Mutating a nanobody against a KilA-N domain protein

The target is a KilA-N DNA-binding domain-containing protein from Gammaproteobacteria, possibly just one domain of it: MPAVEPILFAGVETLSLRQLDELNKLPKGTSFRWFKACVDQLHEGRDYHYLPADEQAEFIEQLKRAGQVYATSRHLVLLTRSGYQQMRSRSQG

The starting binder is a nanobody: QLQLVESGGGLVQAGGSMRLSCAASRNINNLIVGWHRQAPGKQRELVAKIFVRRTSYADSVKGRFTISRDNTKNTVYLQMNSLKVEDTAVYYCAAEDPSRERVYWGQGTQVTVSS

Structure prediction before any mutation:
């Protein structure tokens, strides 16, 4: 059973793109490519949260130290359950 | 490879308006695109940025400048209203892939606001 601990942000459970790559056993960067391909059809807040480096530096660094995001991430995208479901549906589709 | 070309700069009277364009050589709707400016003797500063539909602005331009995009033209705009002499600078377009550390820069366009 894969152990992926959700990231709590804005009162909801989210997954980072690294966690999604690990959960789905995909090469590094795969989930981000899927996200970029459909981001125009997603809604910030409902489907994902964008965490810019200049606003969330300490939180992003904390997540990097915990191994929950890639060490090379400058900005983060965190997917809610709704966002993951929509992204997965469109990328497999 | 991504190329960015700024246009729309020039001379404008204080209180006037001007719109800058940043045309990209390919689709940039999934990049973080920003306008920066550099006045003589000053450091380059971020003015406005857009990612998908999220925008942000420097405090000095809030309410006067609006960043927007037209994805059908691979172009990002900076609408500048109520211009002030202190807005005089070279304005640069920059695009950043959020999954990578590369930043692409244009060559800049001069905006001069006369009193």
């Amino acid at each position: 059973m894969p152990a992926v601990e959700p990231i709590l942000f804005a009162g909801v459970e989210t997954l980072s793109l690294r966690q999604l790559d690990e959960l789905n056993k995909l090469p590094k960067g795969t989930s981000f490519r899927w996200f970029k391909a459909c981001v125009d059809q997603l809604h910030e807040g409902r489907d994902y949260h964008y965490l810019p480096a200049d606003e969330q530096a300490e939180f992003i660094e904390q997540l990097k130290r915990a191994g929950q995001v890639y060490a090379t991430s400058r900005h983060l995208v965190l997917l809610t359950r709704s966002g993951y479901q929509q992204m997965r549906s469109r990328s497999q589709g | 490879q991504l190329q960015l070309v700024e246009s729309g700069g020039g001379l404008v009277q204080a209180g006037g308006s001007m719109r800058l364009s940043c045309a990209a050589s390919r689709n940039i709707n999934n990049l973080i695109v920003g306008w920066h400016r550099q006045a003589p003797g000053k450091q380059r500063e971020l003015v406005a940025k857009i990612f998908v539909r999220r925008t942000s602005y420097a405090d000095s331009v809030k309410g006067r400048f609006t960043i927007s995009r037209d994805n059908t033209k691979n172009t990002v705009y900076l609408q500048m209203n109520s211009l002030k002499v202190e807005d005089t600078a070279v304005y640069y377009c920059a695009a950043e892939d959020p999954s990578r550390e590369r930043v692409y820069w244009g060559q800049g366009t001069q905006v001069t606001v006369s009193s």

The site combines aromatic and aliphatic target residues (F32, V39, Y50, H75, V77) with acidic ones (D40, E44, D54, E55) and the basic K36 and R74. All three of the nanobody's binding loops, CDR1 to CDR3, reach it. Residues are numbered sequentially along each chain, not by an antibody scheme. Every structure and binding outcome here is computed, not measured. Each variant is built on the running best, initially the starting binder, and compared with it.

The first variant combines I32K and R54K. In CDR1, I32 rests against target Y50 and H75. In CDR2, R54 forms salt bridges with target E44 and E55, hydrogen-bonds to the Y50 backbone and lies against Y50 and P52. Together the mutations weaken predicted binding. No reliable pose emerges, but a charge in a nonpolar spot and the loss of arginine's branched, hydrogen-bonding tip are both plausible costs.

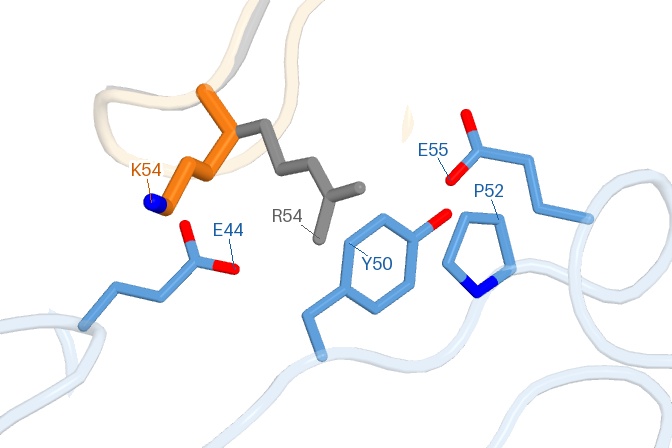
R54K laid onto the earlier pose, with the old side chain gray, the new one orange and target E44, Y50, P52 and E55 blue. The close-ups each come from a single predicted structure, whose polar contacts are dashed; a bond that most other predictions lack is treated as absent in the text.

Next come N30H and E96G. Binder N30 touches target K36, while E96 in CDR3 pairs with target R74 and hydrogen-bonds to H75. The binder bearing both is predicted to stick about as well as the running best, which stays in place. H30 still touches target K36, G96 has no steady partner, and binder P98 trades its contact with target F32 for a backbone hydrogen bond to H75. Either the glutamate is dispensable or gains elsewhere offset its loss.

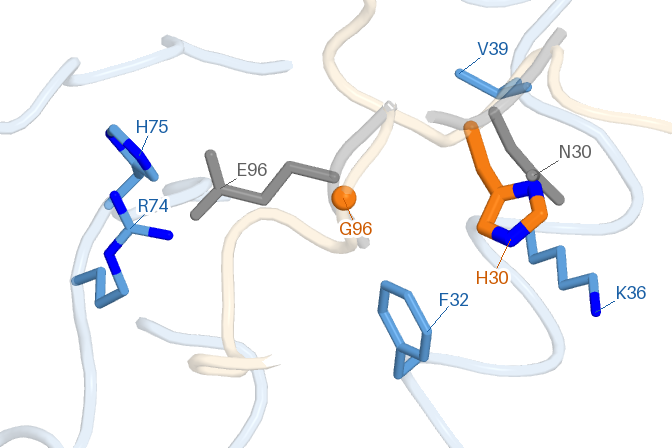
N30H and E96G with target F32, K36, V39, R74 and H75.

F51Y and P98L change residues that lie against target Y50 and F32, respectively. For this variant, predicted binding improves greatly, and both mutations are carried forward. Y51 keeps the contact with target Y50, while L98 reaches H75 as well as F32. Leucine may fill the space by these rings better than proline, though its share of the gain cannot be separated from the tyrosine's.

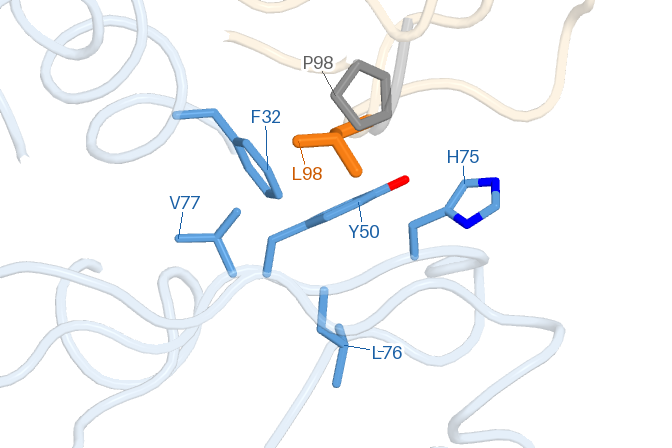
P98L with target F32, Y50, H75, L76 and V77.

Y51S and R53F both alter CDR2, where Y51 leans on target Y50 and R53 hydrogen-bonds to the backbone of target D40 and L42. The pair sharply weakens modelled binding, and the pose is uncertain. Serine offers little packing surface and phenylalanine's side chain cannot donate hydrogen bonds, so either could be responsible.

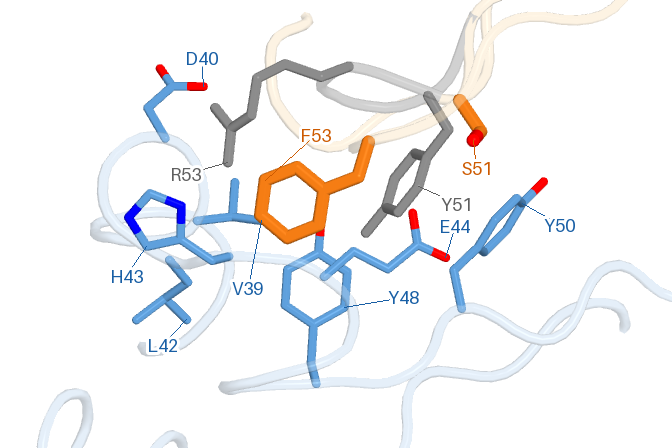
R53F and Y51S laid onto the earlier pose, near target D40, L42, Y48 and Y50.

N30Y replaces the asparagine beside target K36, and V52P the valine against target V39. The binder bearing them is expected to stick far worse than the running best. It cannot be placed with confidence. Proline restricts the backbone and lacks an amide hydrogen, so it may distort CDR2.

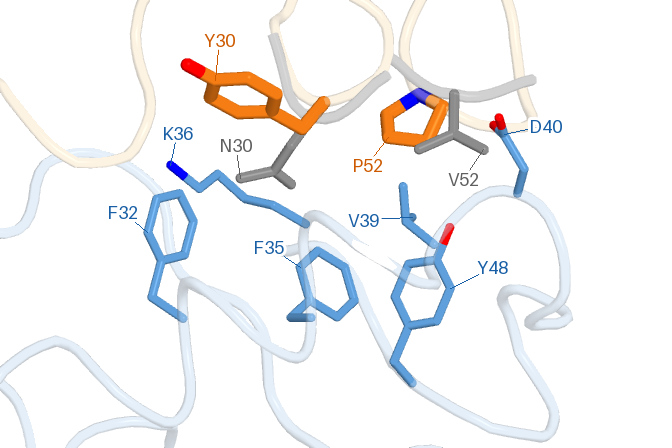
N30Y and V52P with target F35, K36, V39 and D40.

E96D and E101D shorten two CDR3 acids: E96 bonds to target R74 and H75, and E101 lies along R74. For this variant, computed binding deteriorates. D96 keeps both the salt bridge and the hydrogen bond, whereas D101 only grazes target R74. Shorter reach may be the cost, even with charge preserved.

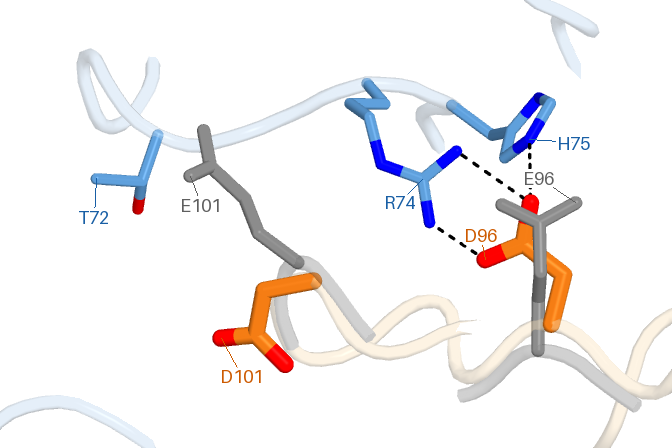
E96D and E101D with target T72, R74 and H75.

I32Y enlarges a residue that began against target Y50 and H75, while R53G removes the side chain bonded to the backbone of target D40 and L42. These mutations greatly weaken predicted binding. With no dependable pose, crowding by the tyrosine and loss of the arginine's bonds remain conjectures.

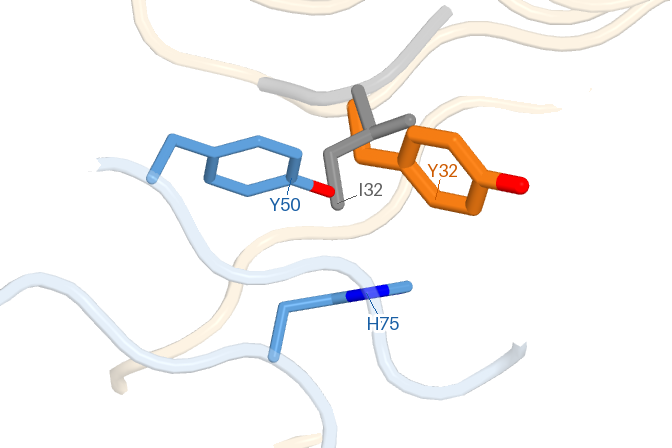
I32Y with target Y50 and H75.

R26E reverses a CDR1 charge with no steady target partner, and S99W enlarges a CDR3 residue touching target F32. The resulting binder is predicted to hold on less well than the running best. E26 stays out of contact, while W99 spreads across target K28, G29, F32 and Y70. The contacts do not explain the decline, a reminder that touching more of the target is no guarantee of improvement.

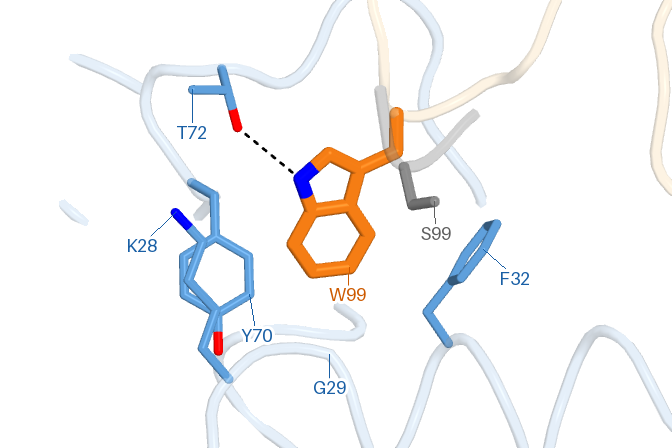
S99W with target K28, G29, F32, Y70 and T72.

N30Y now appears with R100G. Binder N30 touches target K36, and R100 only brushes target R74. For this variant, predicted binding improves, and it becomes the running best. Y30 lies against target K36, G100 remains marginal, and L98 gains target V77. Binder R69, S99 and E101 lose contacts with target D40, F32 and R74, respectively. A ring may suit the lysine's hydrocarbon stem, or glycine may let CDR3 settle. The result also casts suspicion on V52P in the earlier pairing.

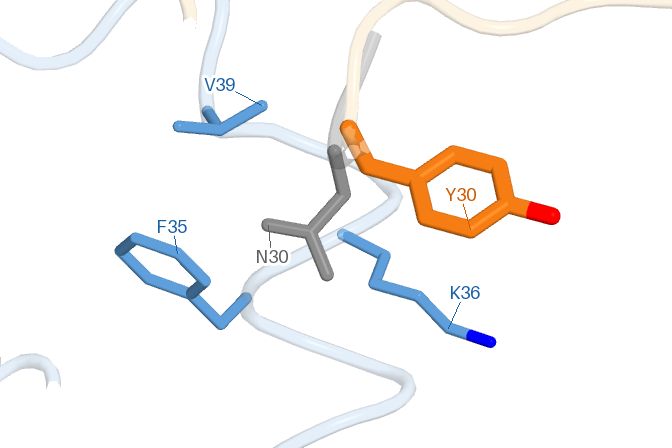
N30Y with target F35, K36 and V39.

I32L and Y51I follow. Binder I32 now touches target H75, and Y51 touches target Y50 and V77. The pair weakens modelled binding. L32 keeps its contact, but I51 exchanges target V77 for P52, and binder R54 comes away from target Y50. An aromatic ring may fit position 51 better, although the reshaped side chain at 32 could also matter.

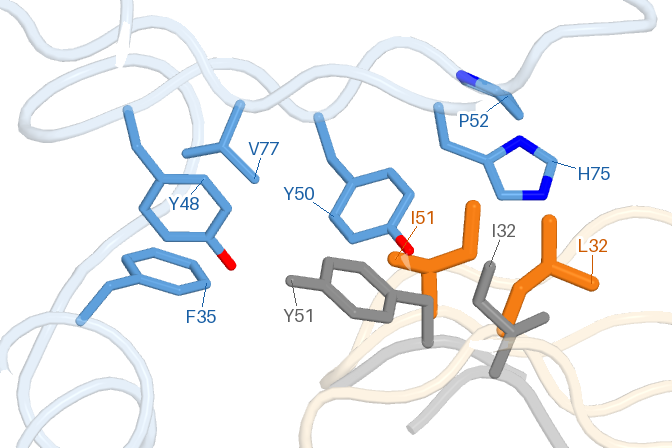
Y51I and I32L with target Y50, P52, H75 and V77.

R53Y and L98I change the arginine bonded to target D40 and L42 and the leucine nestled among target F32, Y50, H75 and V77, its backbone bonded to those of R74 and H75. This binder is expected to stick worse than the running best. Y53 retains only the bond to target D40, and I98 loses target Y50 and the R74 backbone bond. Both replacements appear to do just part of the original job.

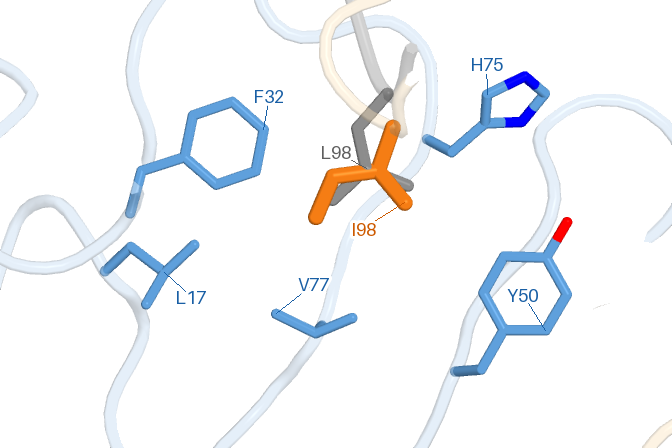
L98I with target L17, F32, Y50, H75 and V77.

Y30R replaces the ring on target K36, and R54Y the arginine that bridges target E44 and E55 beside Y50. For this variant, computed binding deteriorates sharply. R30 keeps target K36, bonds to its backbone and pairs with D40, while binder N29 loses its hold on that aspartate. Y54 touches target Y50 and hydrogen-bonds to E55 but forms no salt bridge. The new polar contacts apparently fail to repay those lost.

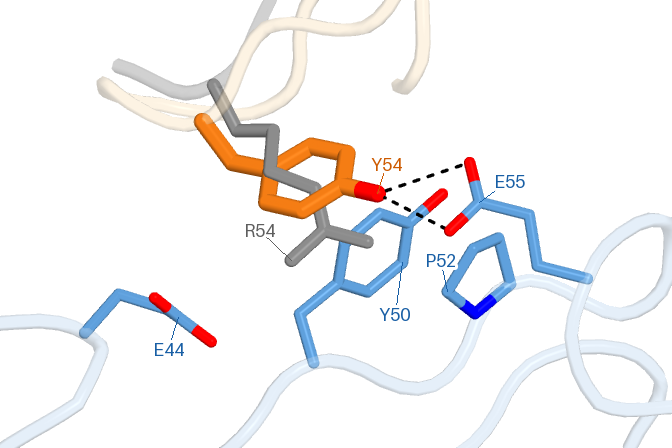
R54Y with target E44, Y50, P52 and E55.

N29V removes an amide that hydrogen-bonds to target D40, and Y51K replaces the ring against target Y50 and V77. Together they greatly weaken predicted binding, leaving no trustworthy pose. Valine's side chain cannot make that bond, and lysine brings charge to a largely nonpolar patch, so both may contribute.

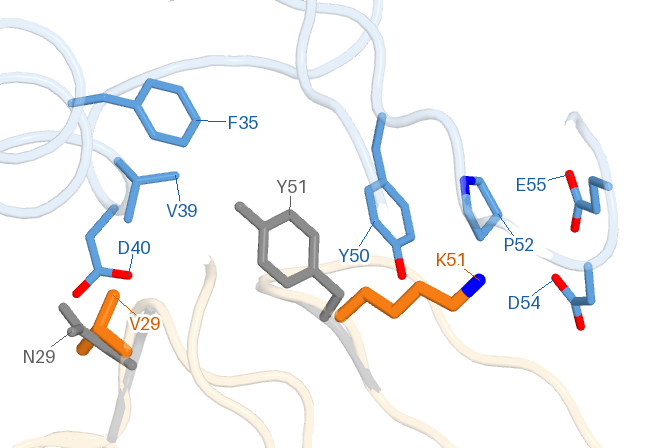
Y51K and N29V laid onto the earlier pose, near target V39, D40, Y50 and P52.

R53L replaces the arginine on the backbone of target D40 and L42, and G100D a glycine that skims target R74. The binder bearing both is modelled as sticking far worse than the running best. Neither new residue has a steady contact, and binder V52 loses target V39, although D97 and S99 regain target K36 and F32. Every replacement of R53 accompanies a decline, suggesting that it anchors CDR2, but none is made alone.

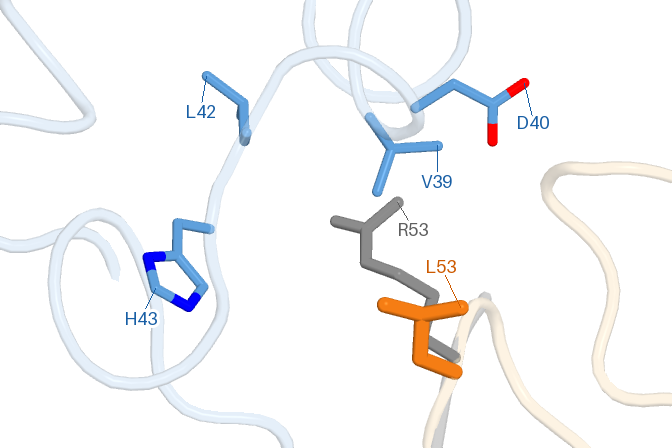
R53L with target V39, D40, L42 and H43.

N29H and I32L alter CDR1, where N29 bonds to target D40 and I32 touches target H75. For this variant, binding is expected to deteriorate. Both new residues keep those contacts, so the cause is unclear. I32L appears in two declining variants, which hints at a preference for isoleucine's shape.

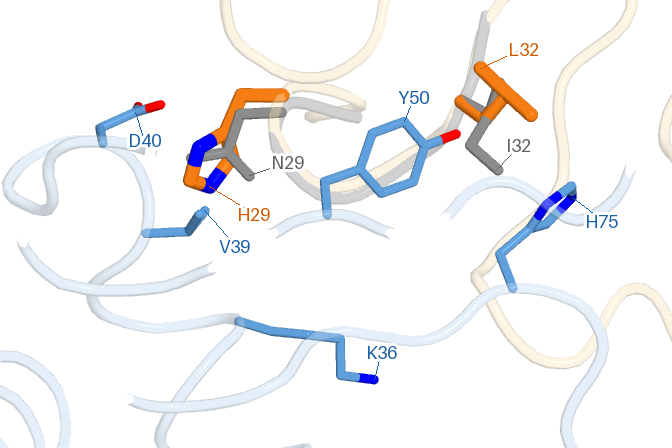
N29H and I32L with target K36, V39, D40, Y50 and H75.

Y30N restores the asparagine beside target K36, and E96S replaces the glutamate hydrogen-bonded to target H75. The pair weakens computed binding. N30 still touches target K36, while S96 has no lasting contact. Since losing E96 was tolerated alongside N30H, this is consistent with a useful role for Y30, without proving it.

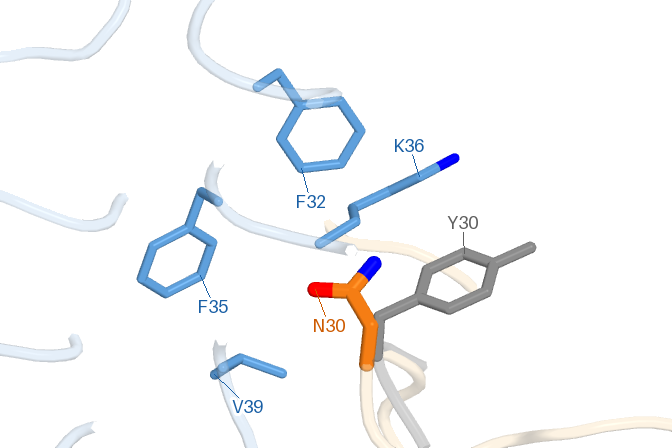
Y30N with target F32, F35, K36 and V39.

R54K returns with S99Y. Binder R54 bridges target E44 and E55 and rests on Y50, while S99 only grazes target T72, S73 and R74. This binder is predicted to stick far worse than the running best. K54 keeps just the bridge to target E44, and Y99 settles against target F32, T72 and S73. Positive charge alone seems insufficient at 54, though a large ring at 99 again accompanies a decline.

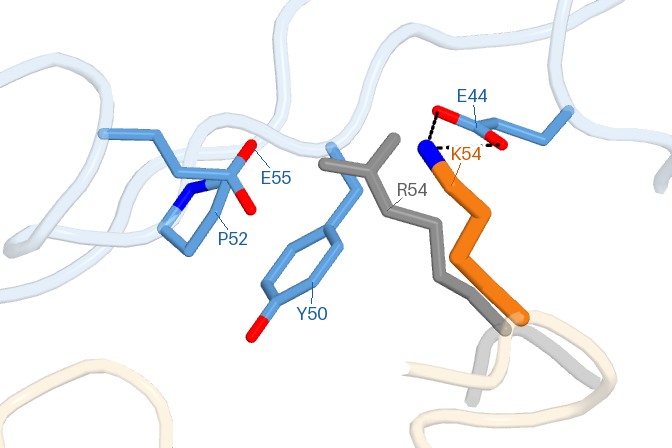
R54K with target E44, Y50, P52 and E55.

The overall best carries N30Y, F51Y, P98L and R100G. It is predicted to bind far better than the start, with moderate confidence in the modelled interface. Its sequence is: QLQLVESGGGLVQAGGSMRLSCAASRNINYLIVGWHRQAPGKQRELVAKIYVRRTSYADSVKGRFTISRDNTKNTVYLQMNSLKVEDTAVYYCAAEDLSGERVYWGQGTQVTVSS

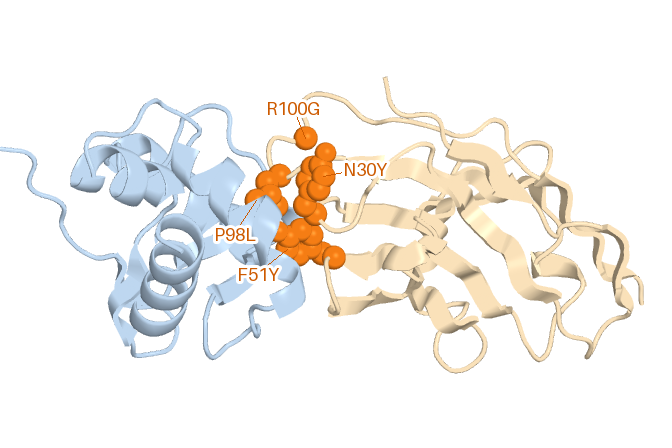
The final complex, with the target pale blue, the binder pale orange and side chains that differ from the start as orange spheres.

Because mutations come in pairs, the preferences of single positions are inferences. The predictions favor a nonpolar center: leucine at binder position 98 among target F32, Y50, H75 and V77, tyrosine at 51 against Y50 and V77, isoleucine at 32 against H75 and valine at 52 against V39. Around it they favor arginine at 53 for the backbone of target D40 and L42, arginine at 54 for E44 and E55, asparagine at 29 for D40, and tyrosine at 30 along K36, together with glycine at 100. They disfavor replacing either arginine, lysine at 32 or 51, loss of the ring at 51, proline at 52 and bulky aromatics at 99. Even swaps that preserve charge or size tend to lower predicted binding, so this target appears to need particular side-chain shapes as well as matching chemistry.